Engineer: The feature that stands out on this target, a DUF3168 domain-containing protein, is a phenylalanine on a loop, with prolines close by in the sequence. A two-helix patch of a 70-residue minibinder covers it.
Target sequence: MNASEIIYQTLSQIVDGKAYPLFVPESDSLSVPYLVYTPVSSVPVQTLDGISGDEWVRVQIDIYHSDYDVLLSLYNQAISALQNKISLKVFGTSNQSVDDGLYRMMFECEFWSKNQILPTAP
Starting binder: HHFLRHLSDRQLEAFAEAFWFYEHGYAGGARLFRRYLRFMARYARSARLQRFLRRNPELRRAFDAFLADQ

Predicted starting complex, target first:
Amino acid sequence: MNASEIIYQTLSQIVDGKAYPLFVPESDSLSVPYLVYTPVSSVPVQTLDGISGDEWVRVQIDIYHSDYDVLLSLYNQAISALQNKISLKVFGTSNQSVDDGLYRMMFECEFWSKNQILPTAP
Amino acid sequence: HHFLRHLSDRQLEAFAEAFWFYEHGYAGGARLFRRYLRFMARYARSARLQRFLRRNPELRRAFDAFLADQ
Repeated sequence: MNASEIIYQTLSQIVDGKAYPLFVPESDSLSVPYLVYTPVSSVPVQTLDGISGDEWVRVQIDIYHSDYDVLLSLYNQAISALQNKISLKVFGTSNQSVDDGLYRMMFECEFWSKNQILPTAP
Repeated sequence: HHFLRHLSDRQLEAFAEAFWFYEHGYAGGARLFRRYLRFMARYARSARLQRFLRRNPELRRAFDAFLADQ
């Protein structure tokens, strides 16, 4: 399962299916909660037999809500869900801000996943 | 609040990713994909979008069906 599949499957329910890859496709009518995830880097594993099908990825996750206590609860749920889903991972430092009138929690997660599969026809 | 004049490759990949989640029955995938469809419909005449859709025939079919139902 690639990094995008892991993140979407793990976190989409926490935000009512509003886990957006890379950008939010609507600018002003978006209801909370929602999150945006952004693959920041990936490093393929090189073995003595060549490049394996695995890579070390880093994904930035931004969670948004209008209520700060709800945002903290969503963040804790996201961390817990990722901890249960991914056996070998590293969490980065969290960052809190206000963005266009919404509270924002940003953090990074690094983990092993399958090399990126283009999400086109099956 | 900047409106993007041109589609980026990353935006096109996000569109295809939303379609992939919709196709595979992920919870919320249909609503997610519809939001990206509405966004991309504003760029229906974009040469970049049309070239991308030629490489992704299943996605093209879904996009064309969405436009027809508007």
That residue is the target's Phe23. On the binder, Gln11 and Ala14 from helix 1 and Tyr36 and Phe39 from helix 2 all pack against it. Further along, the binder's Phe21 and Tyr26 meet the target's Tyr8. How solid is this picture?

Analyst: It is a modelled one. Structures and shifts in binding alike are computed, by a model that scores predicted interfaces, and nothing here is measured. The starting binder is our first working design.

Engineer: Take F21V/Y36W. Phe21 packs on the target's Glu5 and Tyr8. Tyr36 packs on Tyr20, Pro21, Phe23 and Pro25, and its side chain hydrogen-bonds to the backbone of Pro21 and Phe23. Is it true that this variant would leave binding unaffected?

Analyst: No, predicted binding drops, so the working design stays. Neither new side chain is placed confidently. Perhaps valine is too small, or tryptophan misses tyrosine's hydroxyl; the pair can't say which matters.

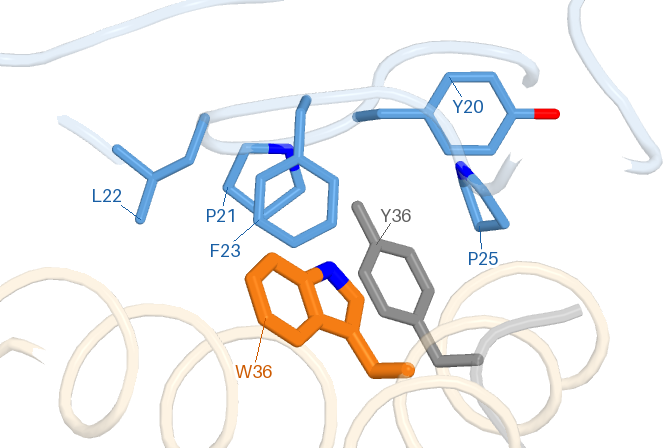
Close-up of Y36W, with the old side chain gray, the new one orange and the target's Tyr20, Pro21, Leu22, Phe23 and Pro25 blue. These views use one predicted model apiece and draw its polar contacts as dashes; only those that persist from model to model count as bonds in the text.

Engineer: Now G29I, at the start of helix 2. Gly29 only grazes the target's Tyr8. Is the change likely to be harmful?

Analyst: Yes, it is predicted to be harmful, and Gly29 stays. The model offers no reliable position for the isoleucine. The likely problem is bulk where glycine has no side chain at all.

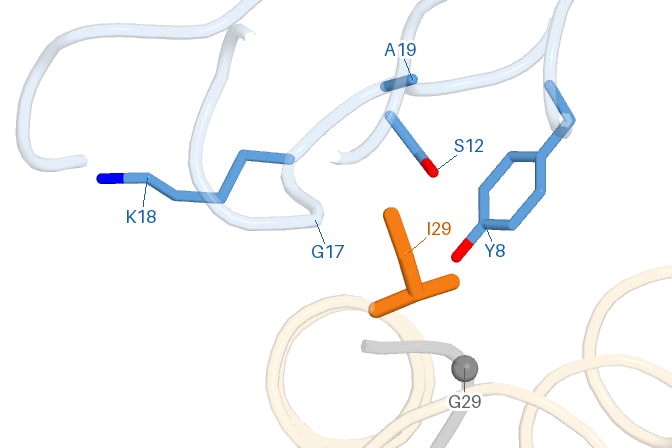
Close-up of G29I, laid onto the earlier design's pose, near the target's Tyr8, Ser12, Gly17, Lys18 and Ala19.

Engineer: A14M is on helix 1, where Ala14 packs on the target's Pro21, Leu22 and Phe23. If we introduced it, should we expect the binder to improve?

Analyst: No, a decline is predicted, and the working design keeps Ala14. Methionine's contacts can't be read with confidence. It is greasy enough for this surface, so its extra size is the likelier trouble.

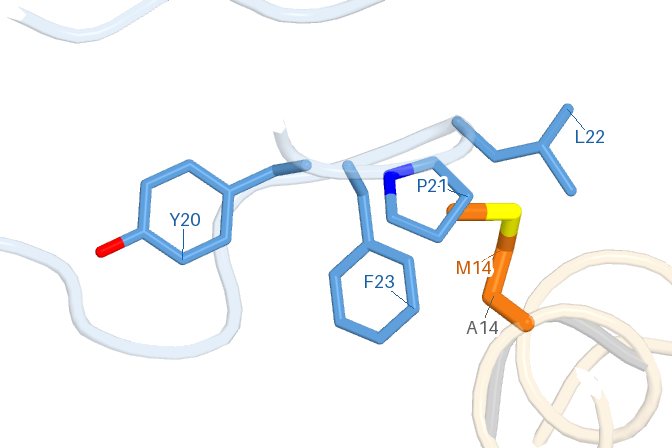
Close-up of A14M, laid onto the earlier design's pose, with the target's Tyr20, Pro21, Leu22 and Phe23.

Engineer: Next, E17Q/Y36Q. Glu17 hydrogen-bonds to the target's Ser4 and Tyr37 and packs on Pro21 and Tyr37. Tyr36 has the Tyr20, Pro21, Phe23 and Pro25 contacts described earlier. Would this strengthen the binder's grip?

Analyst: No, the grip is predicted to weaken, so neither change is kept. Both glutamines lack a trustworthy placement. One change removes a negative charge and the other an aromatic ring; either loss could contribute, and the pair doesn't separate them.

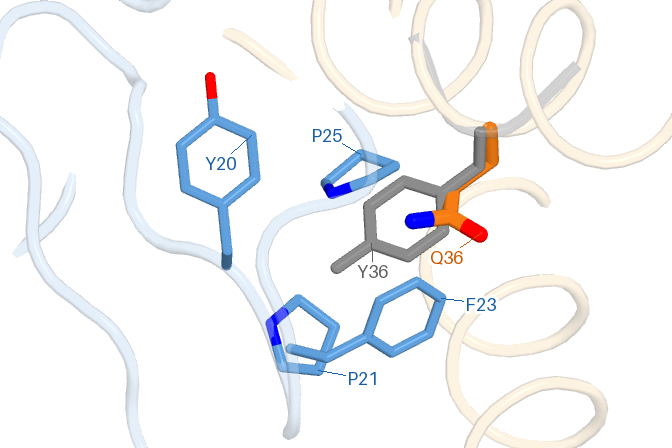
Close-up of Y36Q, laid onto the earlier design's pose, with the target's Tyr20, Pro21, Phe23 and Pro25.

Engineer: R10Q is near the beginning of helix 1, where Arg10 packs on the target's Leu22. Is it true that binding would be unaffected?

Analyst: Yes, predicted binding is essentially unchanged. With no gain, the working design retains Arg10. Glutamine's own contacts are unclear, but the arginine's positive charge seems dispensable in this context.

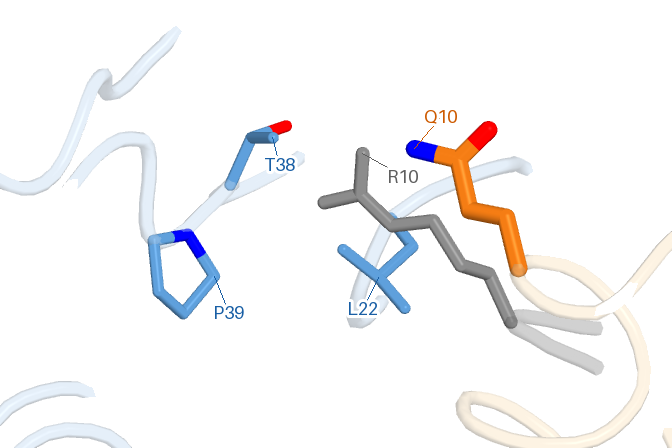
Close-up of R10Q, with the target's Leu22, Thr38 and Pro39.

Engineer: What about R42F, further down helix 2? Arg42 makes only slight contact with the target's Pro25. Is this likely to be harmful?

Analyst: Yes, the model expects harm, and Arg42 remains. Phenylalanine might look like a good partner for proline, but its pose is uncertain, and the contacts don't explain the drop.

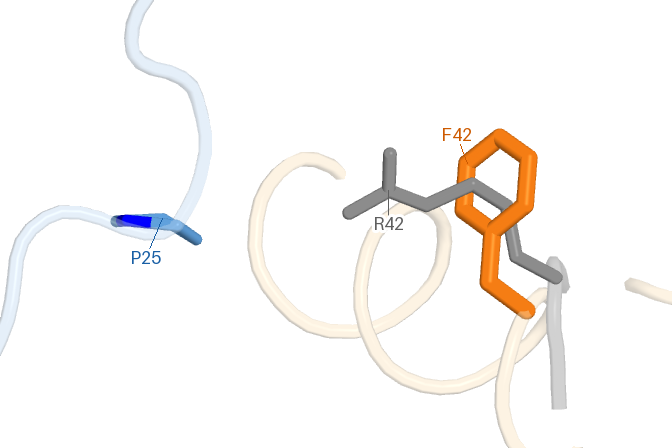
Close-up of R42F beside the target's Pro25.

Engineer: Then G28W/Y36V. Gly28, in the loop between the helices, lightly touches the target's Tyr8 and Gly17. Tyr36 still has its packing and its two hydrogen bonds to target backbone. If we introduced both, should we expect improvement?

Analyst: No, the prediction is a decline, and both original residues stay. Neither replacement settles into a dependable pose. Valine can't form tyrosine's side-chain hydrogen bonds, which may be part of it, though the bulky tryptophan could equally be to blame.

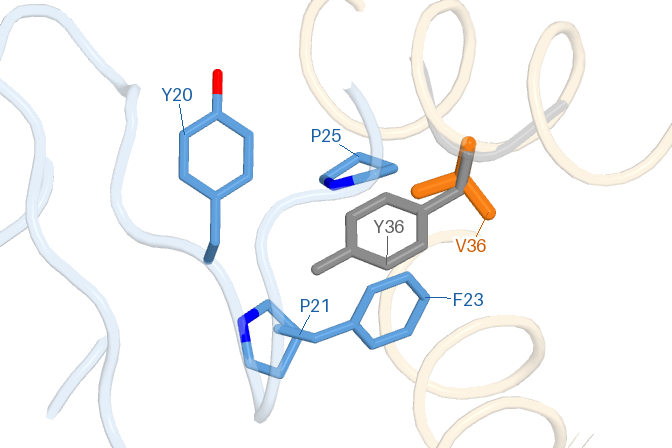
Close-up of Y36V, laid onto the earlier design's pose, with the target's Tyr20, Pro21, Phe23 and Pro25.

Engineer: R35I is on helix 2. Arg35 packs on and hydrogen-bonds to the target's Tyr20, and forms a salt bridge with its Glu26. Would isoleucine strengthen the grip?

Analyst: No, it weakens the predicted grip, and Arg35 stays. This change stands alone, so the effect belongs to position 35. Isoleucine isn't confidently placed, but it has no charge to offer Glu26, which probably matters.

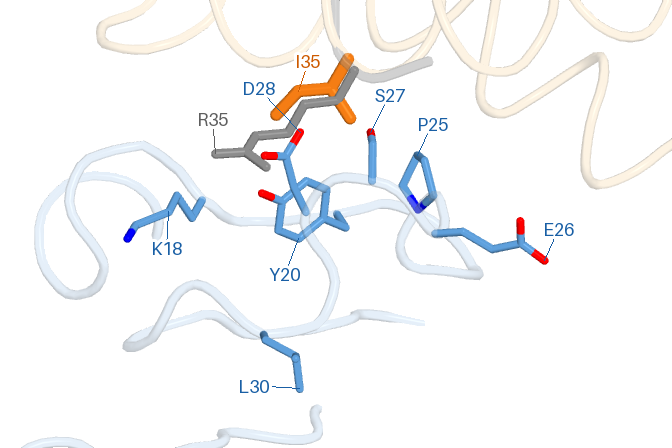
Close-up of R35I, with the target's Lys18, Tyr20, Pro25, Glu26, Ser27, Asp28 and Leu30.

Engineer: Consider Q11E/W20R, both on helix 1. Gln11 packs on the target's Phe23, and Trp20 on its Glu5. Is it true that binding would be unaffected?

Analyst: No, predicted binding rises, and both changes enter the working design. Glu11 still packs on Phe23, and Arg20 still packs on Glu5. A positive arginine beside a negative glutamate is a plausible source of the gain, but the two changes arrive together, so the credit is shared.

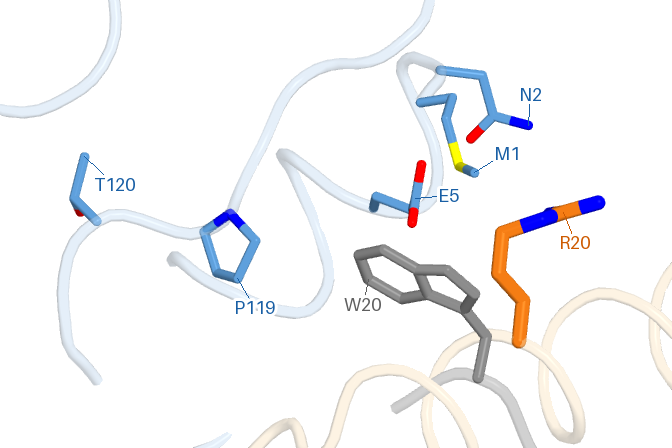
Close-up of W20R, with the target's Met1, Asn2, Glu5, Pro119 and Thr120.

Engineer: On that updated design, E13R/Y36L. Glu13 packs on the target's Leu22, while Tyr36 keeps its contacts around Phe23. Is this likely to be harmful?

Analyst: Yes, very harmful by the model's estimate, so the working design is unchanged. Neither new residue has a clear pose. Leucine is greasy but lacks tyrosine's hydroxyl, a possible factor; the charge reversal at 13 may matter too.

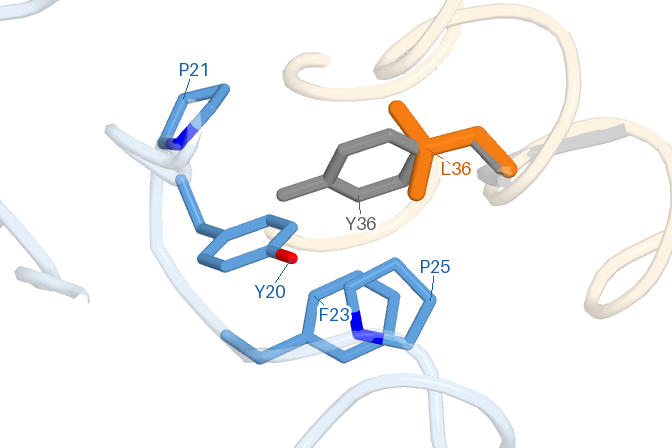
Close-up of Y36L, laid onto the earlier design's pose, with the target's Tyr20, Pro21, Phe23 and Pro25.

Engineer: A27L/R38Y pairs the loop with helix 2. Ala27's backbone hydrogen-bonds to the target's Tyr8, and Arg38 now just brushes Ser27. If we introduced it, should we expect a better binder?

Analyst: No, a steep decline is predicted, and neither change is adopted. The new contacts can't be resolved. Leucine's added bulk in the loop may be costly, but R38Y could share the blame.

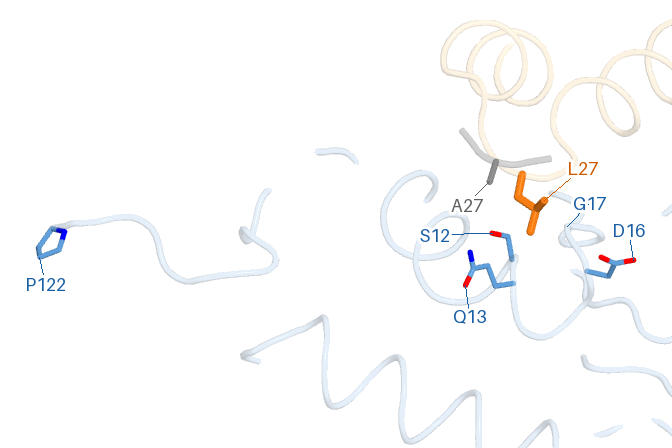
Close-up of A27L, with the target's Ser12, Gln13, Asp16, Gly17 and Pro122.

Engineer: Y26H is next door. Tyr26 hydrogen-bonds to the target's Glu5 and packs on Glu5 and Tyr8. Would histidine strengthen the grip?

Analyst: Yes, it is predicted to strengthen binding, and His26 joins the working design. It keeps the hydrogen bond to Glu5 and the packing on Tyr8. Those contacts are so similar to tyrosine's that they don't explain the gain.

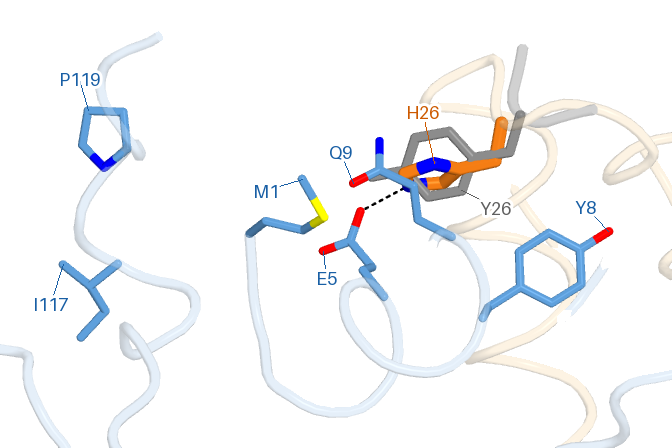
Close-up of Y26H, with the target's Met1, Glu5, Tyr8, Gln9, Ile117 and Pro119.

Engineer: Back to Phe21, which now packs on the target's Ser4, Glu5, Tyr8, Pro21 and Tyr37. Is it true that F21R would leave binding unaffected?

Analyst: No, predicted binding drops sharply, and Phe21 stays. The arginine has no dependable pose. A charged side chain is probably a poor substitute for a greasy aromatic ring among these residues.

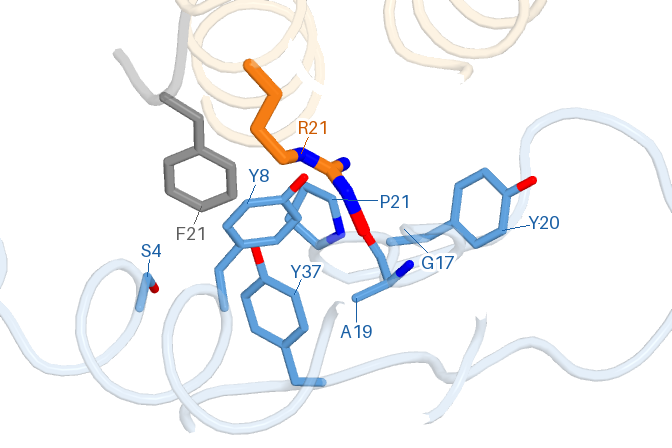
Close-up of F21R, with the target's Ser4, Tyr8, Gly17, Ala19, Tyr20, Pro21 and Tyr37.

Engineer: F21Y/Y36N is a gentler change at 21, since the ring is kept. At 36, though, it replaces the tyrosine that packs around Phe23 and bonds to the backbone of Pro21 and Phe23. Is it likely to be harmful?

Analyst: Yes, severely so in the prediction, and the working design holds. Neither residue is placed with confidence. Asparagine is small and has no aromatic ring, a likely weakness, but the variant can't tell us how tyrosine at 21 would fare alone.

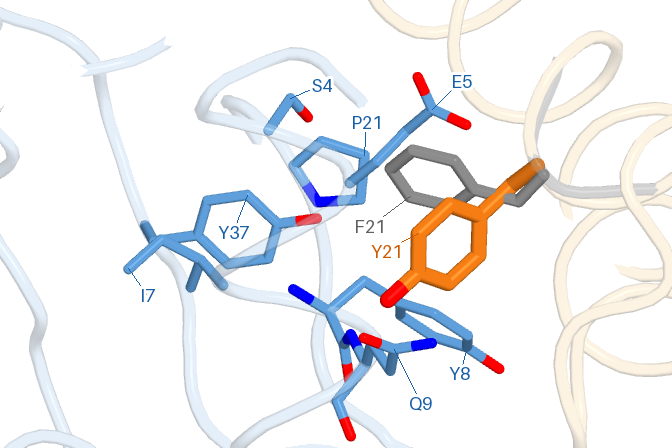
Close-up of F21Y, laid onto the earlier design's pose, with the target's Ser4, Glu5, Ile7, Tyr8, Gln9, Pro21 and Tyr37.

Engineer: A27P returns to the loop residue whose backbone hydrogen-bonds to the target's Tyr8. If we introduced proline, should we expect improvement?

Analyst: No, a large decline is expected, so Ala27 stays. Yet the modelled backbone hydrogen bond to Tyr8 survives, and the binder's Arg55 gains packing on the target's Pro122. The contacts leave this loss unexplained.

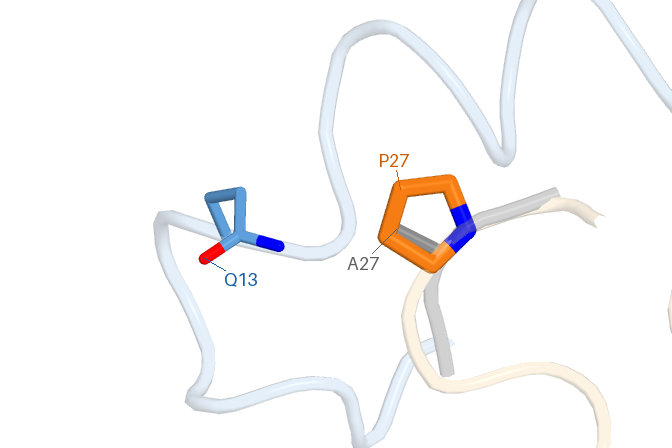
Close-up of A27P, with the target's Gln13.

Engineer: A14G trims helix 1 where Ala14 packs on the target's Leu22 and Phe23. Would that strengthen the grip?

Analyst: Yes, by a large margin in the prediction, and Gly14 is carried forward. It touches Pro21, Leu22 and Phe23 only lightly. More contact is therefore not the explanation; the smaller residue may relieve crowding, which would also fit the poor result for methionine here.

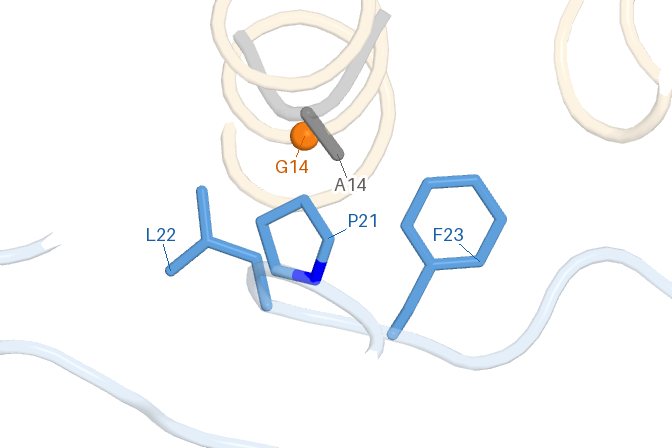
Close-up of A14G, with the target's Pro21, Leu22 and Phe23.

Engineer: With Gly14 in place, consider F21G. Phe21 still packs on the target's Ser4, Glu5, Tyr8, Pro21 and Tyr37. Is it true that binding would be unaffected?

Analyst: No, predicted binding falls heavily, and the working design keeps Phe21. No firm contacts are modelled for Gly21. Glycine has no side chain to fill the space, the likely reason, and here no second change clouds the result.

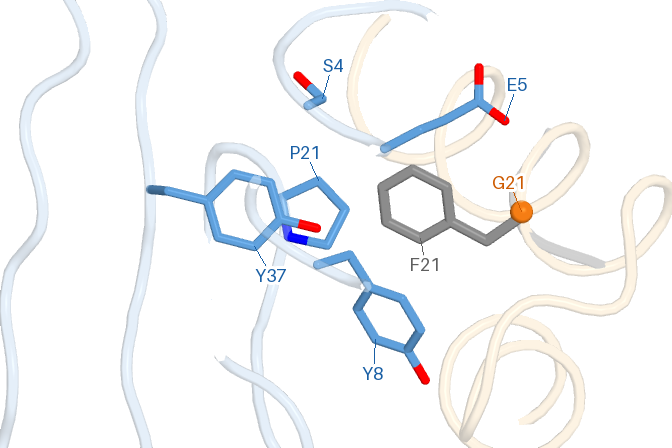
Close-up of F21G, laid onto the earlier design's pose, with the target's Ser4, Glu5, Tyr8, Pro21 and Tyr37.

Engineer: G29M puts a long side chain where Gly29 barely meets the target's Tyr8. Is that likely to be harmful?

Analyst: Yes, strongly harmful as modelled, and Gly29 stays. Met29 does pack on Tyr8, but Arg20 loses its packing on Glu5, His26 its packing on Tyr8, and Ala27 its backbone hydrogen bond to Tyr8. The added bulk probably disturbs these neighbours.

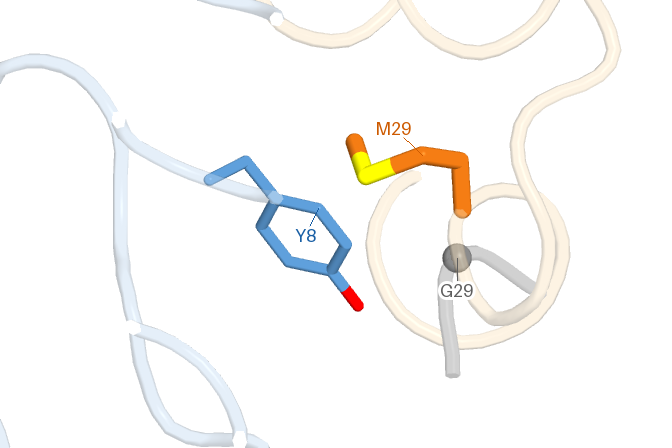
Close-up of G29M beside the target's Tyr8.

Engineer: And R20H/F21L? Arg20 packs on the target's Glu5, and Phe21 has its five-residue footprint. If we introduced both, should we expect improvement?

Analyst: No, no meaningful change is predicted, so the working design stands. His20 packs on Glu5 and hydrogen-bonds to Asn2 and Glu5. Leu21 keeps Glu5, Tyr8 and Pro21 but loses Ser4 and Tyr37. Elsewhere, Glu17 gains packing on Ser4 and Asn56 on Pro119, while His24 loses its hydrogen bond to Glu5. Gains and losses may roughly cancel.

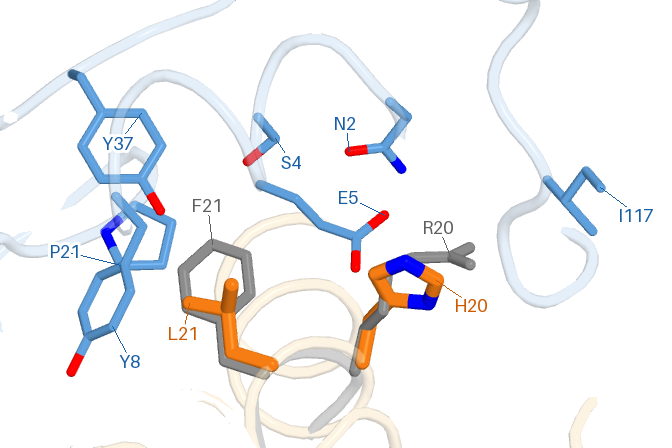
Close-up of R20H and F21L, with the target's Asn2, Ser4, Glu5, Tyr8, Pro21, Tyr37 and Ile117.

Engineer: So which design comes out on top?

Analyst: The one carrying A14G, Q11E, W20R and Y26H, predicted to bind far better than the starting binder.
Best design: HHFLRHLSDRELEGFAEAFRFYEHGHAGGARLFRRYLRFMARYARSARLQRFLRRNPELRRAFDAFLADQ

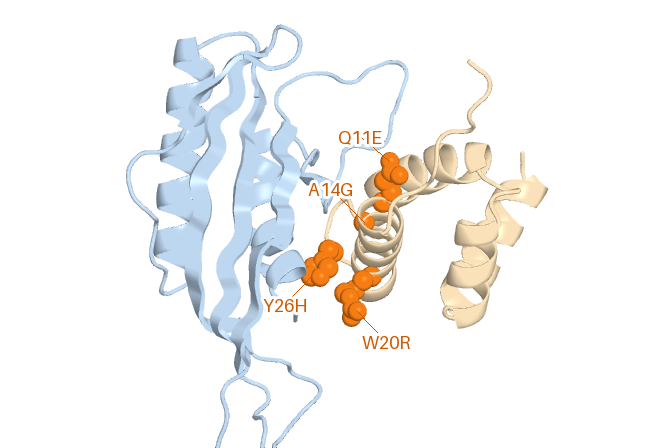
The whole complex, with the target pale blue, the binder pale orange and the side chains that differ from the start shown as orange spheres.

Engineer: What does this target want from a binder?

Analyst: Around Phe23, the predictions favor Tyr36, which combines an aromatic ring with side-chain hydrogen bonds to the backbone of Pro21 and Phe23. Tryptophan, glutamine, valine, leucine and asparagine all accompany losses there, though always alongside a second change. Opposite the same patch, position 14 should be tiny: glycine beats alanine, and methionine does worse.

Engineer: And around Tyr8?

Analyst: Position 21 needs a sizeable greasy side chain. Arginine and glycine each fail alone; leucine looks tolerable, but only in company with R20H. Keep glycine at 29, since isoleucine and methionine both hurt. Keep alanine at 27, where proline is costly and leucine is suspect. Histidine is favored over tyrosine at 26.

Engineer: What about charge?

Analyst: Arg35 is worth keeping near Tyr20 and Glu26. By Glu5, a polar or positive residue at position 20 looks suitable, though arginine's benefit is never separated from Q11E. Position 10 seemed forgiving in the starting design. Avoid bulk at 14 and 29, charge at 21, and phenylalanine at 42, even though the contacts don't tell us why that one fails. All of this is what the predictions favor; whether any of these designs truly binds is still unknown.